An arginine sits just past the end of a target strand, offering a binder both backbone hydrogen bonds and a positive charge. It belongs to an FMN-dependent NADH-azoreductase from Actinomycetes, at a site where that strand lies between helices bearing hydrophobic and acidic side chains.

The target sequence: MSYLLHIDASSLGEASVSRQVAQSFRGEWKGAVVHRDLAVWPAPHLSAAGITARTIDPAERTPEQAKAMAVQDELIEEFLGADAYLFTVPMYNLTMPSAFKAWLDQIMVDGRTLSFDGPPPAAGRPAVLISARGGGYGPGAPKHGMDHLVPALEPSSVTRPCSASR

The starting design, a 68-residue minibinder: SGIPEVEPIKLRMVLKDEKTGEEYDIIVLTPFLEMQEILIRPLEKHNFSKEDIEEFKEALKKFNKLDQ

Modelled complex:
Amino acid sequence: MSYLLHIDASSLGEASVSRQVAQSFRGEWKGAVVHRDLAVWPAPHLSAAGITARTIDPAERTPEQAKAMAVQDELIEEFLGADAYLFTVPMYNLTMPSAFKAWLDQIMVDGRTLSFDGPPPAAGRPAVLISARGGGYGPGAPKHGMDHLVPALEPSSVTRPCSASR
Amino acid sequence: SGIPEVEPIKLRMVLKDEKTGEEYDIIVLTPFLEMQEILIRPLEKHNFSKEDIEEFKEALKKFNKLDQ
């Protein structure tokens, strides 16, 4: 039975409204929910061993490479097992929180969650991103043009689940 | 080298909480029939203006048409 995956960075100190909206969204979902609260269940930073393991045959990996790959495998399997996605990603220092980026780095793997030769495996799955950015980023506001979170996410697999055109 | 994929069409709306003034980006990447009910109801329960919600509903209808 597949599920809604909620990758949640909102509990990192911000956004009672983002959390309340996300709770309501999860309550409207008809099915199982997997809630990955990154304040409780963070992803480790992607290591050099983790990067290298992606290109080495499994039988030839060092113990450190195999351990790093197991982390990526778990997170990728969690991501690919979902029917739909909810991302709550507050803006920190003009872009995404470091905990969200750490998760993103673990799962963005060419040939697994990314594809250059066709649609990625999650293509077409529903996805909603909610970002609390505070005031001051809209047109005419002091921080207008300084929002780098959405532009930084646009190339990633988390913002392109329906990248295939008809 | 492979052929780059066409960049996905997405719906982005900025909603403002009327009590706090906080702004929220809502990004919808793939419409589906339940999305309007599942997404709109939670937004209607909070302090976003009815005008903003109606604008979002209209934008979502247009977004669904672009997928055809």

Every structure and every effect on binding described here is computed rather than measured. Each step edits the binder that is currently the running best.

## Step 1: T30G

The binder's Thr30, in a loop, rests against the target's Gly124, Arg125 and Pro126. Would the binder bind better or worse after T30G?

Neither: predicted binding is similar, and the start remains the running best. Gly30 only grazes the target's Pro126 and Cys162, but the binder's Met35 now reaches Pro126, perhaps making up the loss.

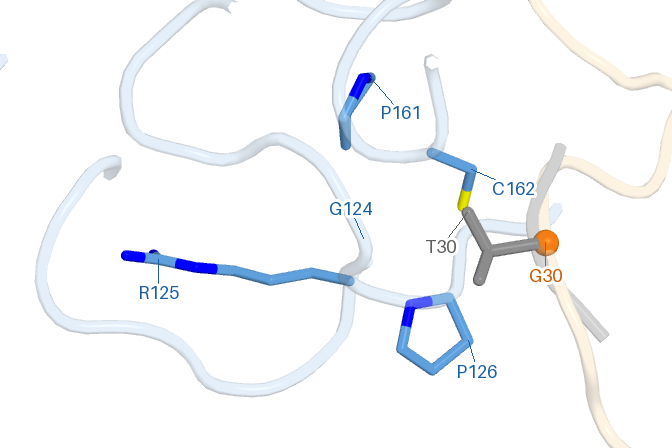
T30G, with the old side chain in gray, the new residue in orange and target residues, including Gly124, Arg125 and Pro126, in blue. Throughout, dashed lines are the polar contacts of just the one model drawn; the text goes by what most predictions agree on, which may be fewer bonds.

## Step 2: H46F

His46, on the binder's first helix, touches the target's Gln20 and Val21. Is H46F a help, a hindrance or neither?

Neither, by prediction, so it is dropped. The pose shifts, Phe46 adds the target's Ser24, and the binder's Phe48 meets Val21. Either ring apparently covers this patch adequately.

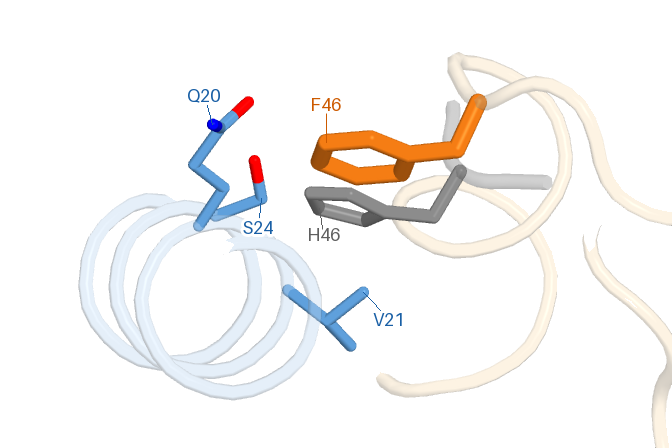
H46F beside the target's Gln20, Val21 and Ser24.

## Step 3: R12I, D17L, I38M

On the binder's second strand, Arg12 pairs with the target's Asp147 and touches Val150, close to the like-charged Arg133. The binder's Asp17 grazes the target's Val17, and its helical Ile38 lies against the target's Phe25, Glu28 and Trp29. Could R12I, D17L and I38M cost some grip?

No, the modelled grip stays as before, and none is kept. In a shifted pose, Ile12 loses steady contact, Leu17 settles against Val17, and Met38 keeps isoleucine's partners. Gains and losses may cancel.

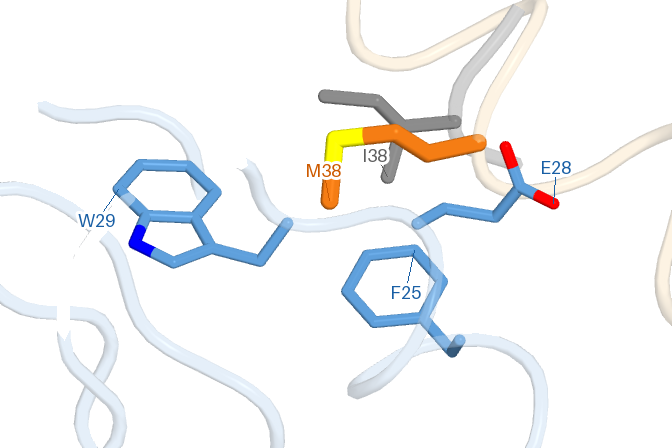
I38M with the target's Phe25, Glu28 and Trp29.

## Step 4: G21Y

Gly21, on the binder's third strand, just brushes the target's Gly135. If the running best acquired G21Y, which way would binding move?

Probably nowhere: the prediction is flat, and glycine stays. The pose shifts, but the new ring finds no lasting partner, which likely explains why its bulk adds nothing.

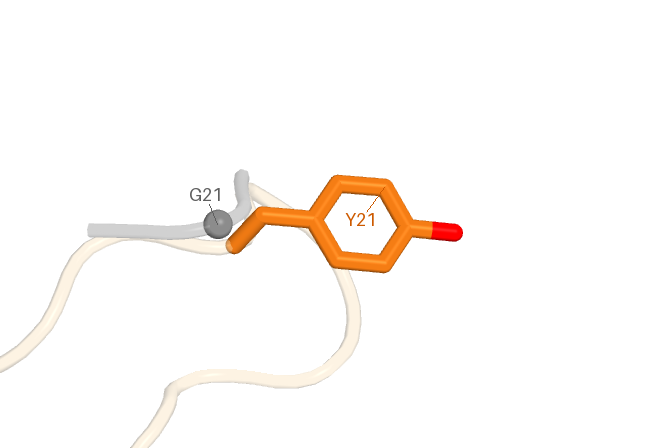
G21Y, with the old binder laid onto the new pose and no target residue near enough to draw.

## Step 5: V6A

Val6, on the binder's first strand, hardly reaches the target's Ser165. Does V6A raise binding?

It doesn't; computed binding is flat, and valine stays. Ala6 has no steady contact, and there was probably little to lose.

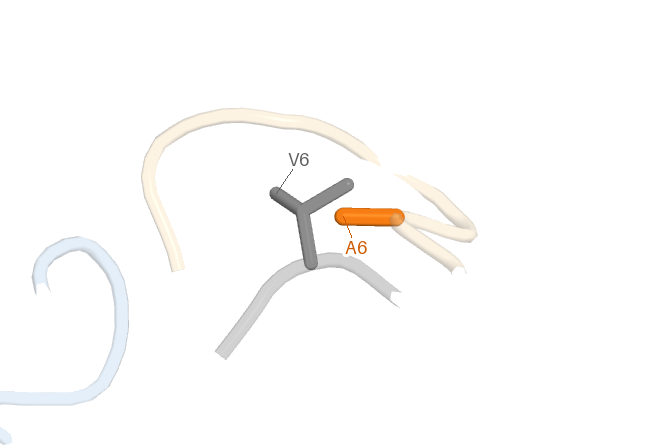
V6A, with the old binder overlaid on the new pose and no target residue close enough to show.

## Step 6: E23S

The binder's Glu23, on the third strand, holds the target's Arg133 by a backbone hydrogen bond and a salt bridge. Would binding be better or worse after E23S?

Neither, it is expected to be similar, so the edit is left behind. Ser23 loses the salt bridge but keeps the backbone bond, suggesting that the charge is dispensable here.

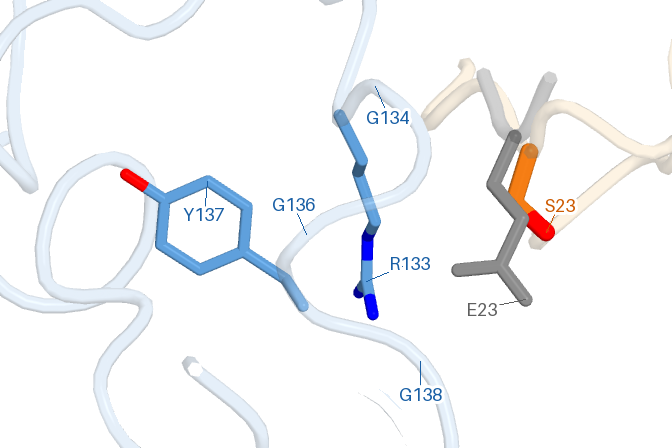
E23S near the target's Arg133, Gly134 and Tyr137.

## Step 7: E5A, Y24D, D25E

The binder's first-strand Glu5 has no steady partner. On its third strand, Tyr24 covers the target's Val17 and Ala132, while Asp25 bonds to the target's Ser131 backbone and pairs with Arg133, near the like-charged Asp147. What is the verdict on E5A, Y24D and D25E: help, hindrance or neither?

A hindrance, as modelled, and all are dropped. In a shifted pose, Ala5 reaches the target's Tyr85 and Ala122 and Glu25 keeps aspartate's contacts, but Asp24 loses Val17. The binder's Glu23 also loses both links to Arg133. Trading an aromatic ring for a charge on a hydrophobic patch is a plausible cause, though no edit is isolated.

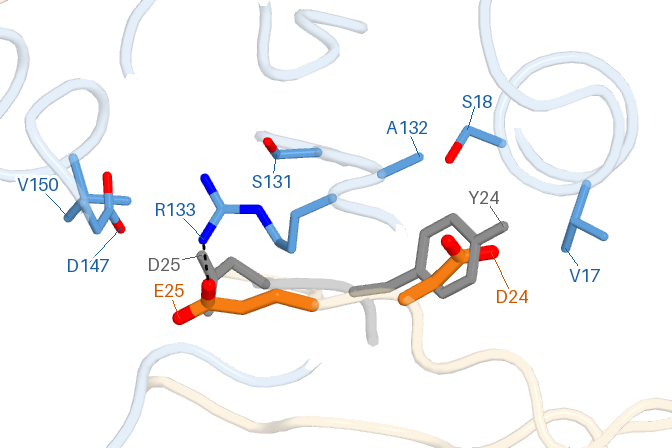
D25E and Y24D among the target's Val17, Ser131, Ala132, Arg133 and Asp147.

## Step 8: G2S

Gly2, in the binder's opening loop, makes no lasting target contact. Could G2S loosen the grip?

No, the predicted grip holds steady, and the running best is unchanged. Ser2 is equally unengaged, so the position probably matters little.

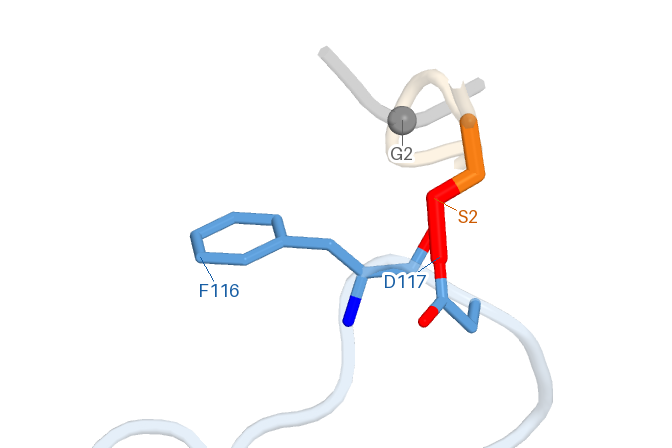
G2S with the target's Phe116 and Asp117.

## Step 9: D17N

The binder's Asp17, on the second strand, only skims the target's Val17. Suppose the running best acquires D17N: where does binding go?

Upward, by a large predicted margin, making this the new running best. Asn17 sits against Val17. The binder's Met35 gains the target's Phe25, Ala84 and Pro126, while its Ile26 loses the target's Ile130. A neutral amide is cheaper to bury than a carboxylate, which may help in this particular sequence, but the contacts do not fully explain so large a gain.

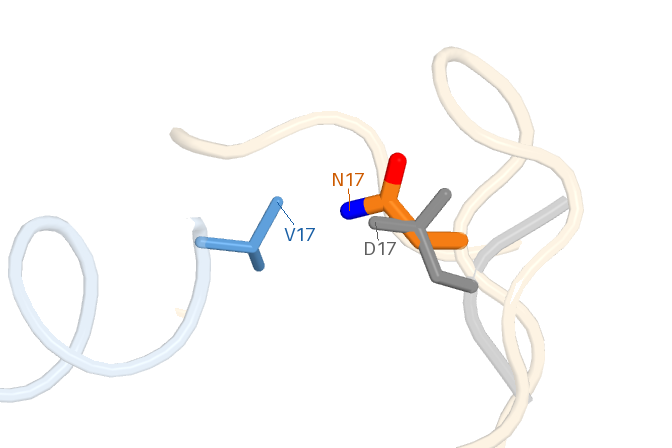
D17N beside the target's Val17.

## Step 10: V28Y, F32W, L39V

The binder's third-strand Val28 brushes the target's Ala127 and Val128, its loop residue Phe32 leans on the target's Pro126, and its helical Leu39 meets the target's Phe25 and Val128. Do V28Y, F32W and L39V raise binding?

They don't; they lower predicted binding and are discarded. Tyr28 presses on Val128, Trp32 and Val39 keep the old partners, and the binder's Met35 loses the target's Ala84. Larger rings or the shorter, less helix-friendly valine might spoil the fit, but their effects cannot be separated.

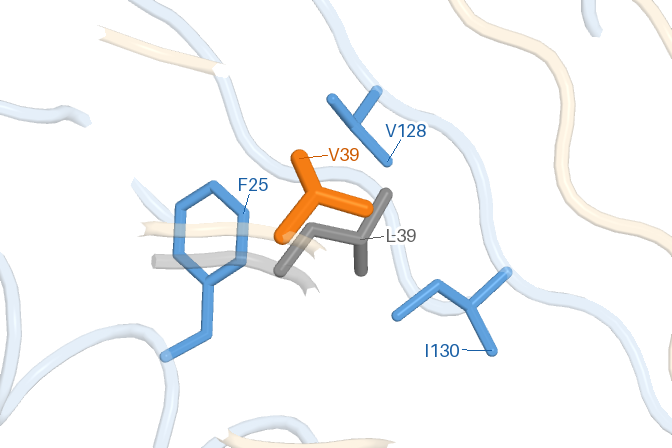
L39V with the target's Phe25, Val128 and Ile130.

## Step 11: N17L

The binder's Asn17 now rests on the target's Val17. Would the binder bind better or worse after N17L?

Worse, according to the prediction, so asparagine stays. Leu17 still touches Val17, and the binder's Thr30 gains a backbone bond to the target's Ala127. However, its Met35 loses the target's Ala84, and its Pro42 the target's Val21. Simply being uncharged or hydrophobic seems insufficient at position 17.

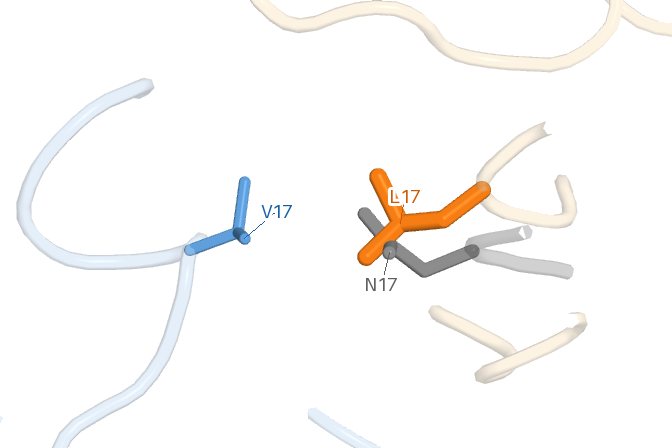
N17L next to the target's Val17.

## Step 12: V6W

In the running best, the first-strand Val6 has no steady target contact. Does V6W help, hinder or do neither?

Neither, really, in the computed result, and it is set aside. Even tryptophan finds no lasting partner, so this position probably lies outside the working interface.

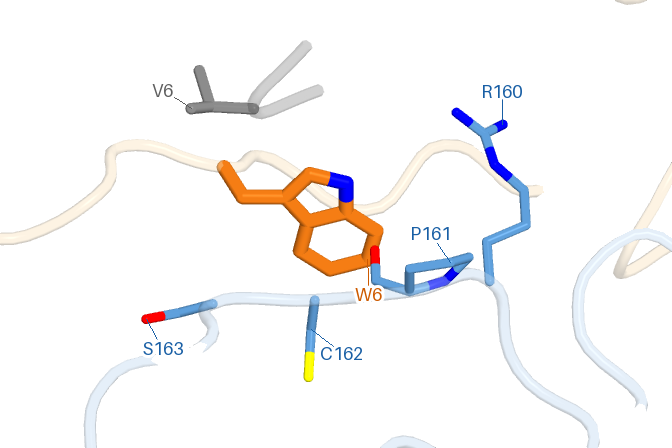
V6W near the target's Arg160, Pro161, Cys162 and Ser163, with the old binder laid onto the new pose.

## Step 13: I9G, K10R, F32S

The binder's loop residue Ile9 has no steady partner, its second-strand Lys10 grazes the target's Val150, and its Phe32 lies on the target's Pro126. Could I9G, K10R and F32S cost it some grip?

No, the predicted grip tightens, and all three enter the running best. Arg10 forms salt bridges with the target's Asp147 and Glu154, Gly9 stays unengaged, and Ser32 only brushes Pro126. Arginine's broad charged group suits a pair of acids, but the gain belongs to the edits as a set.

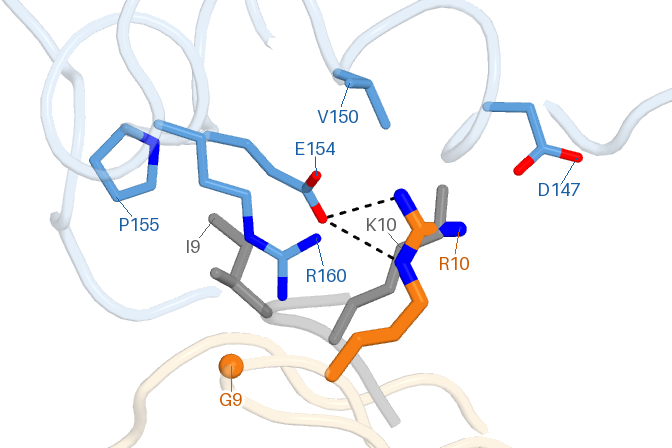
K10R and I9G with the target's Asp147, Val150 and Glu154.

## Step 14: N17Q, P42I, K65E

The binder's Asn17 touches the target's Val17, and its first-helix Pro42 sits on the target's Val21, Ser24 and Phe25. Lys65, on its second helix, has no steady contact. Which way would N17Q, P42I and K65E move binding?

Probably nowhere: modelled binding is level, and none is carried forward. Gln17 and Ile42 keep the same partners and Glu65 remains free, so the replacements appear to do similar jobs.

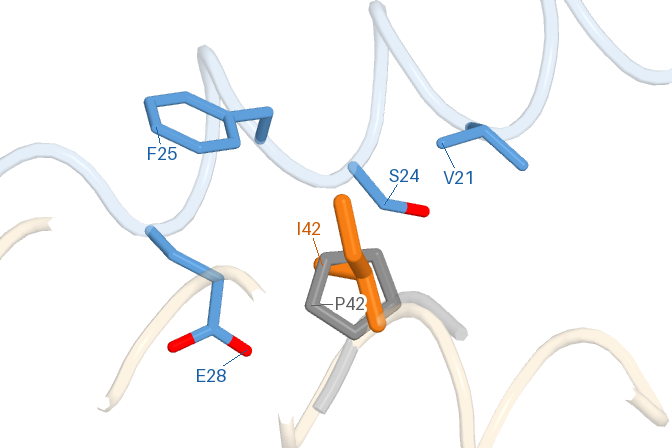
P42I against the target's Val21, Ser24, Phe25 and Glu28.

## Step 15: R10K, N17D, P42V

The binder's Arg10 bridges the target's Asp147 and Glu154, its Asn17 meets the target's Val17, and its Pro42 covers the target's Val21, Ser24 and Phe25. Do R10K, N17D and P42V raise binding?

They don't; predicted binding is flat, and the running best stands. Lys10 keeps only Asp147, Asp17 merely grazes Val17, and Val42 retains proline's partners. Given step 9, the absence of a penalty is surprising. A new salt bridge from the binder's Lys45 to the target's Glu28 may compensate, or asparagine's advantage may depend on the surrounding sequence.

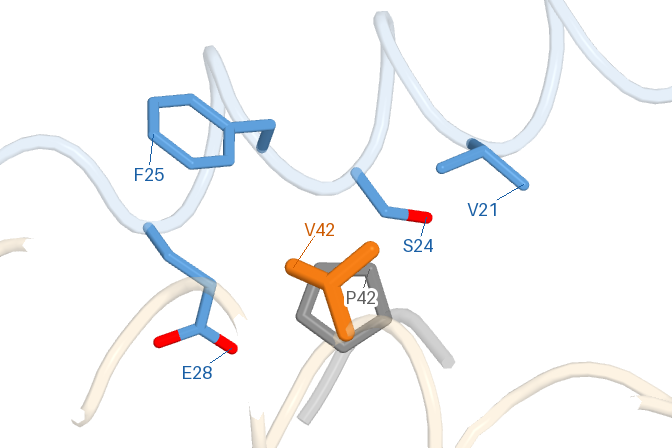
P42V with the target's Val21, Ser24, Phe25 and Glu28.

## Step 16: R10E, S32A, I38N

The binder's Arg10 pairs with the target's Asp147 and Glu154, its Ser32 skims the target's Pro126, and its Ile38 contacts the target's Phe25, Glu28 and Trp29. Is binding better or worse after R10E, S32A and I38N?

Neither, it is computed to be similar, and the edits are not kept. Glu10 loses both bridges and sits near the like-charged Glu154. Ala32 settles on Pro126, while Asn38 keeps isoleucine's neighbors and hydrogen-bonds to the Phe25 backbone. These gains may offset the charge reversal, or the bridges may matter less than they appear to.

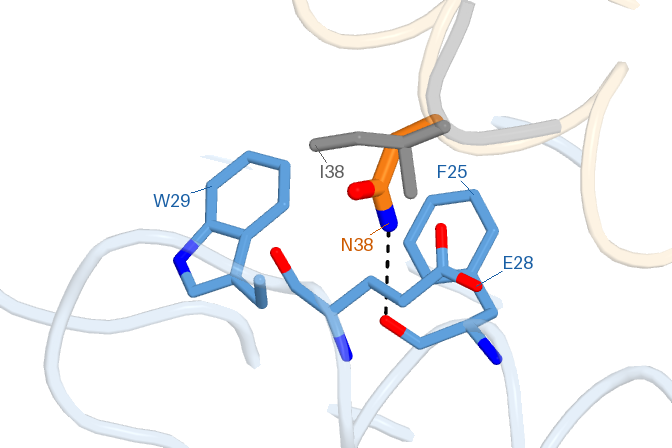
I38N beside the target's Phe25, Glu28 and Trp29.

## Step 17: L39W

Leu39, on the binder's first helix, nestles against the target's Phe25 and Val128. Is L39W a help, a hindrance or neither?

A predicted hindrance, so leucine stays. Trp39 adds the target's Ala127, but the binder's Met35, Ile38 and Pro42 lose the target's Ala127, Trp29 and Val21, respectively. The bulky ring probably displaces its helical neighbors.

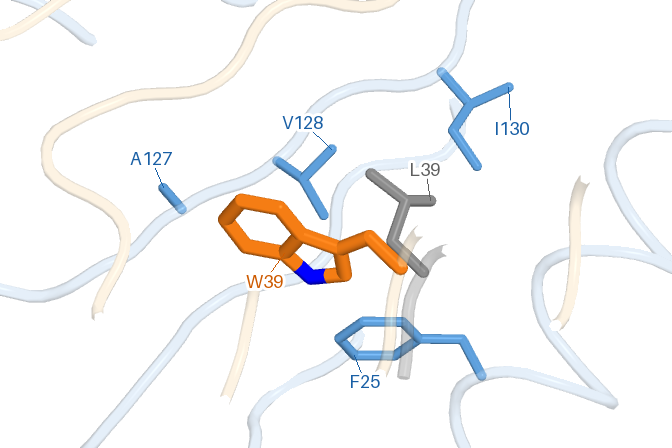
L39W among the target's Phe25, Ala127, Val128 and Ile130.

## What the target wants

The best design overall comes from step 13. It carries I9G, K10R, D17N and F32S, and is predicted to bind far better than the start, with a confidently modelled interface.

Its sequence: SGIPEVEPGRLRMVLKNEKTGEEYDIIVLTPSLEMQEILIRPLEKHNFSKEDIEEFKEALKKFNKLDQ

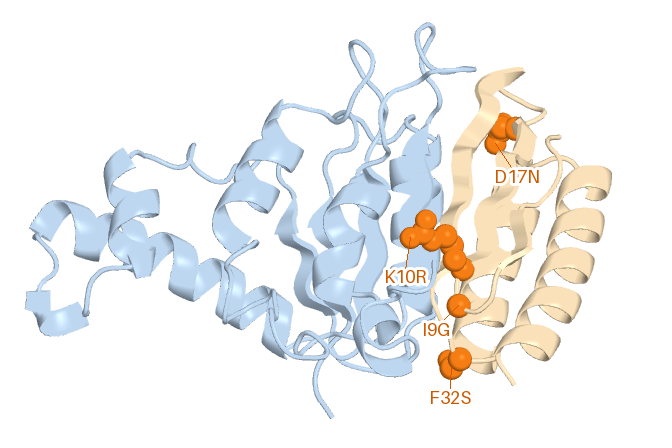
The final complex, with the target in pale blue, the binder in pale orange and side chains that differ from the start as orange spheres.

The predictions favor a binder strand whose positions 23, 25, 27 and 29 pair by backbone with the target's Arg133, Ser131, Leu129 and Ala127, with the binder's Tyr24 covering the target's Val17 and Ala132. Alongside it, the binder's helical Met35, Ile38, Leu39 and Pro42 form a hydrophobic face over the target's Val21, Phe25, Trp29 and Val128. Leucine seems the best size tried at 39, whereas 38, 42 and 46 accept alternatives.

At binder position 17 they favor a neutral amide, with asparagine giving the clearest single gain, though context appears to matter. Arginine at 10 complements the target's Asp147 and Glu154, but its own contribution is unproven. The predictions offer nothing for added bulk at binder positions 6 or 21. They disfavor leucine in place of Asn17, tryptophan at 39 and, less certainly, an acid in place of Tyr24.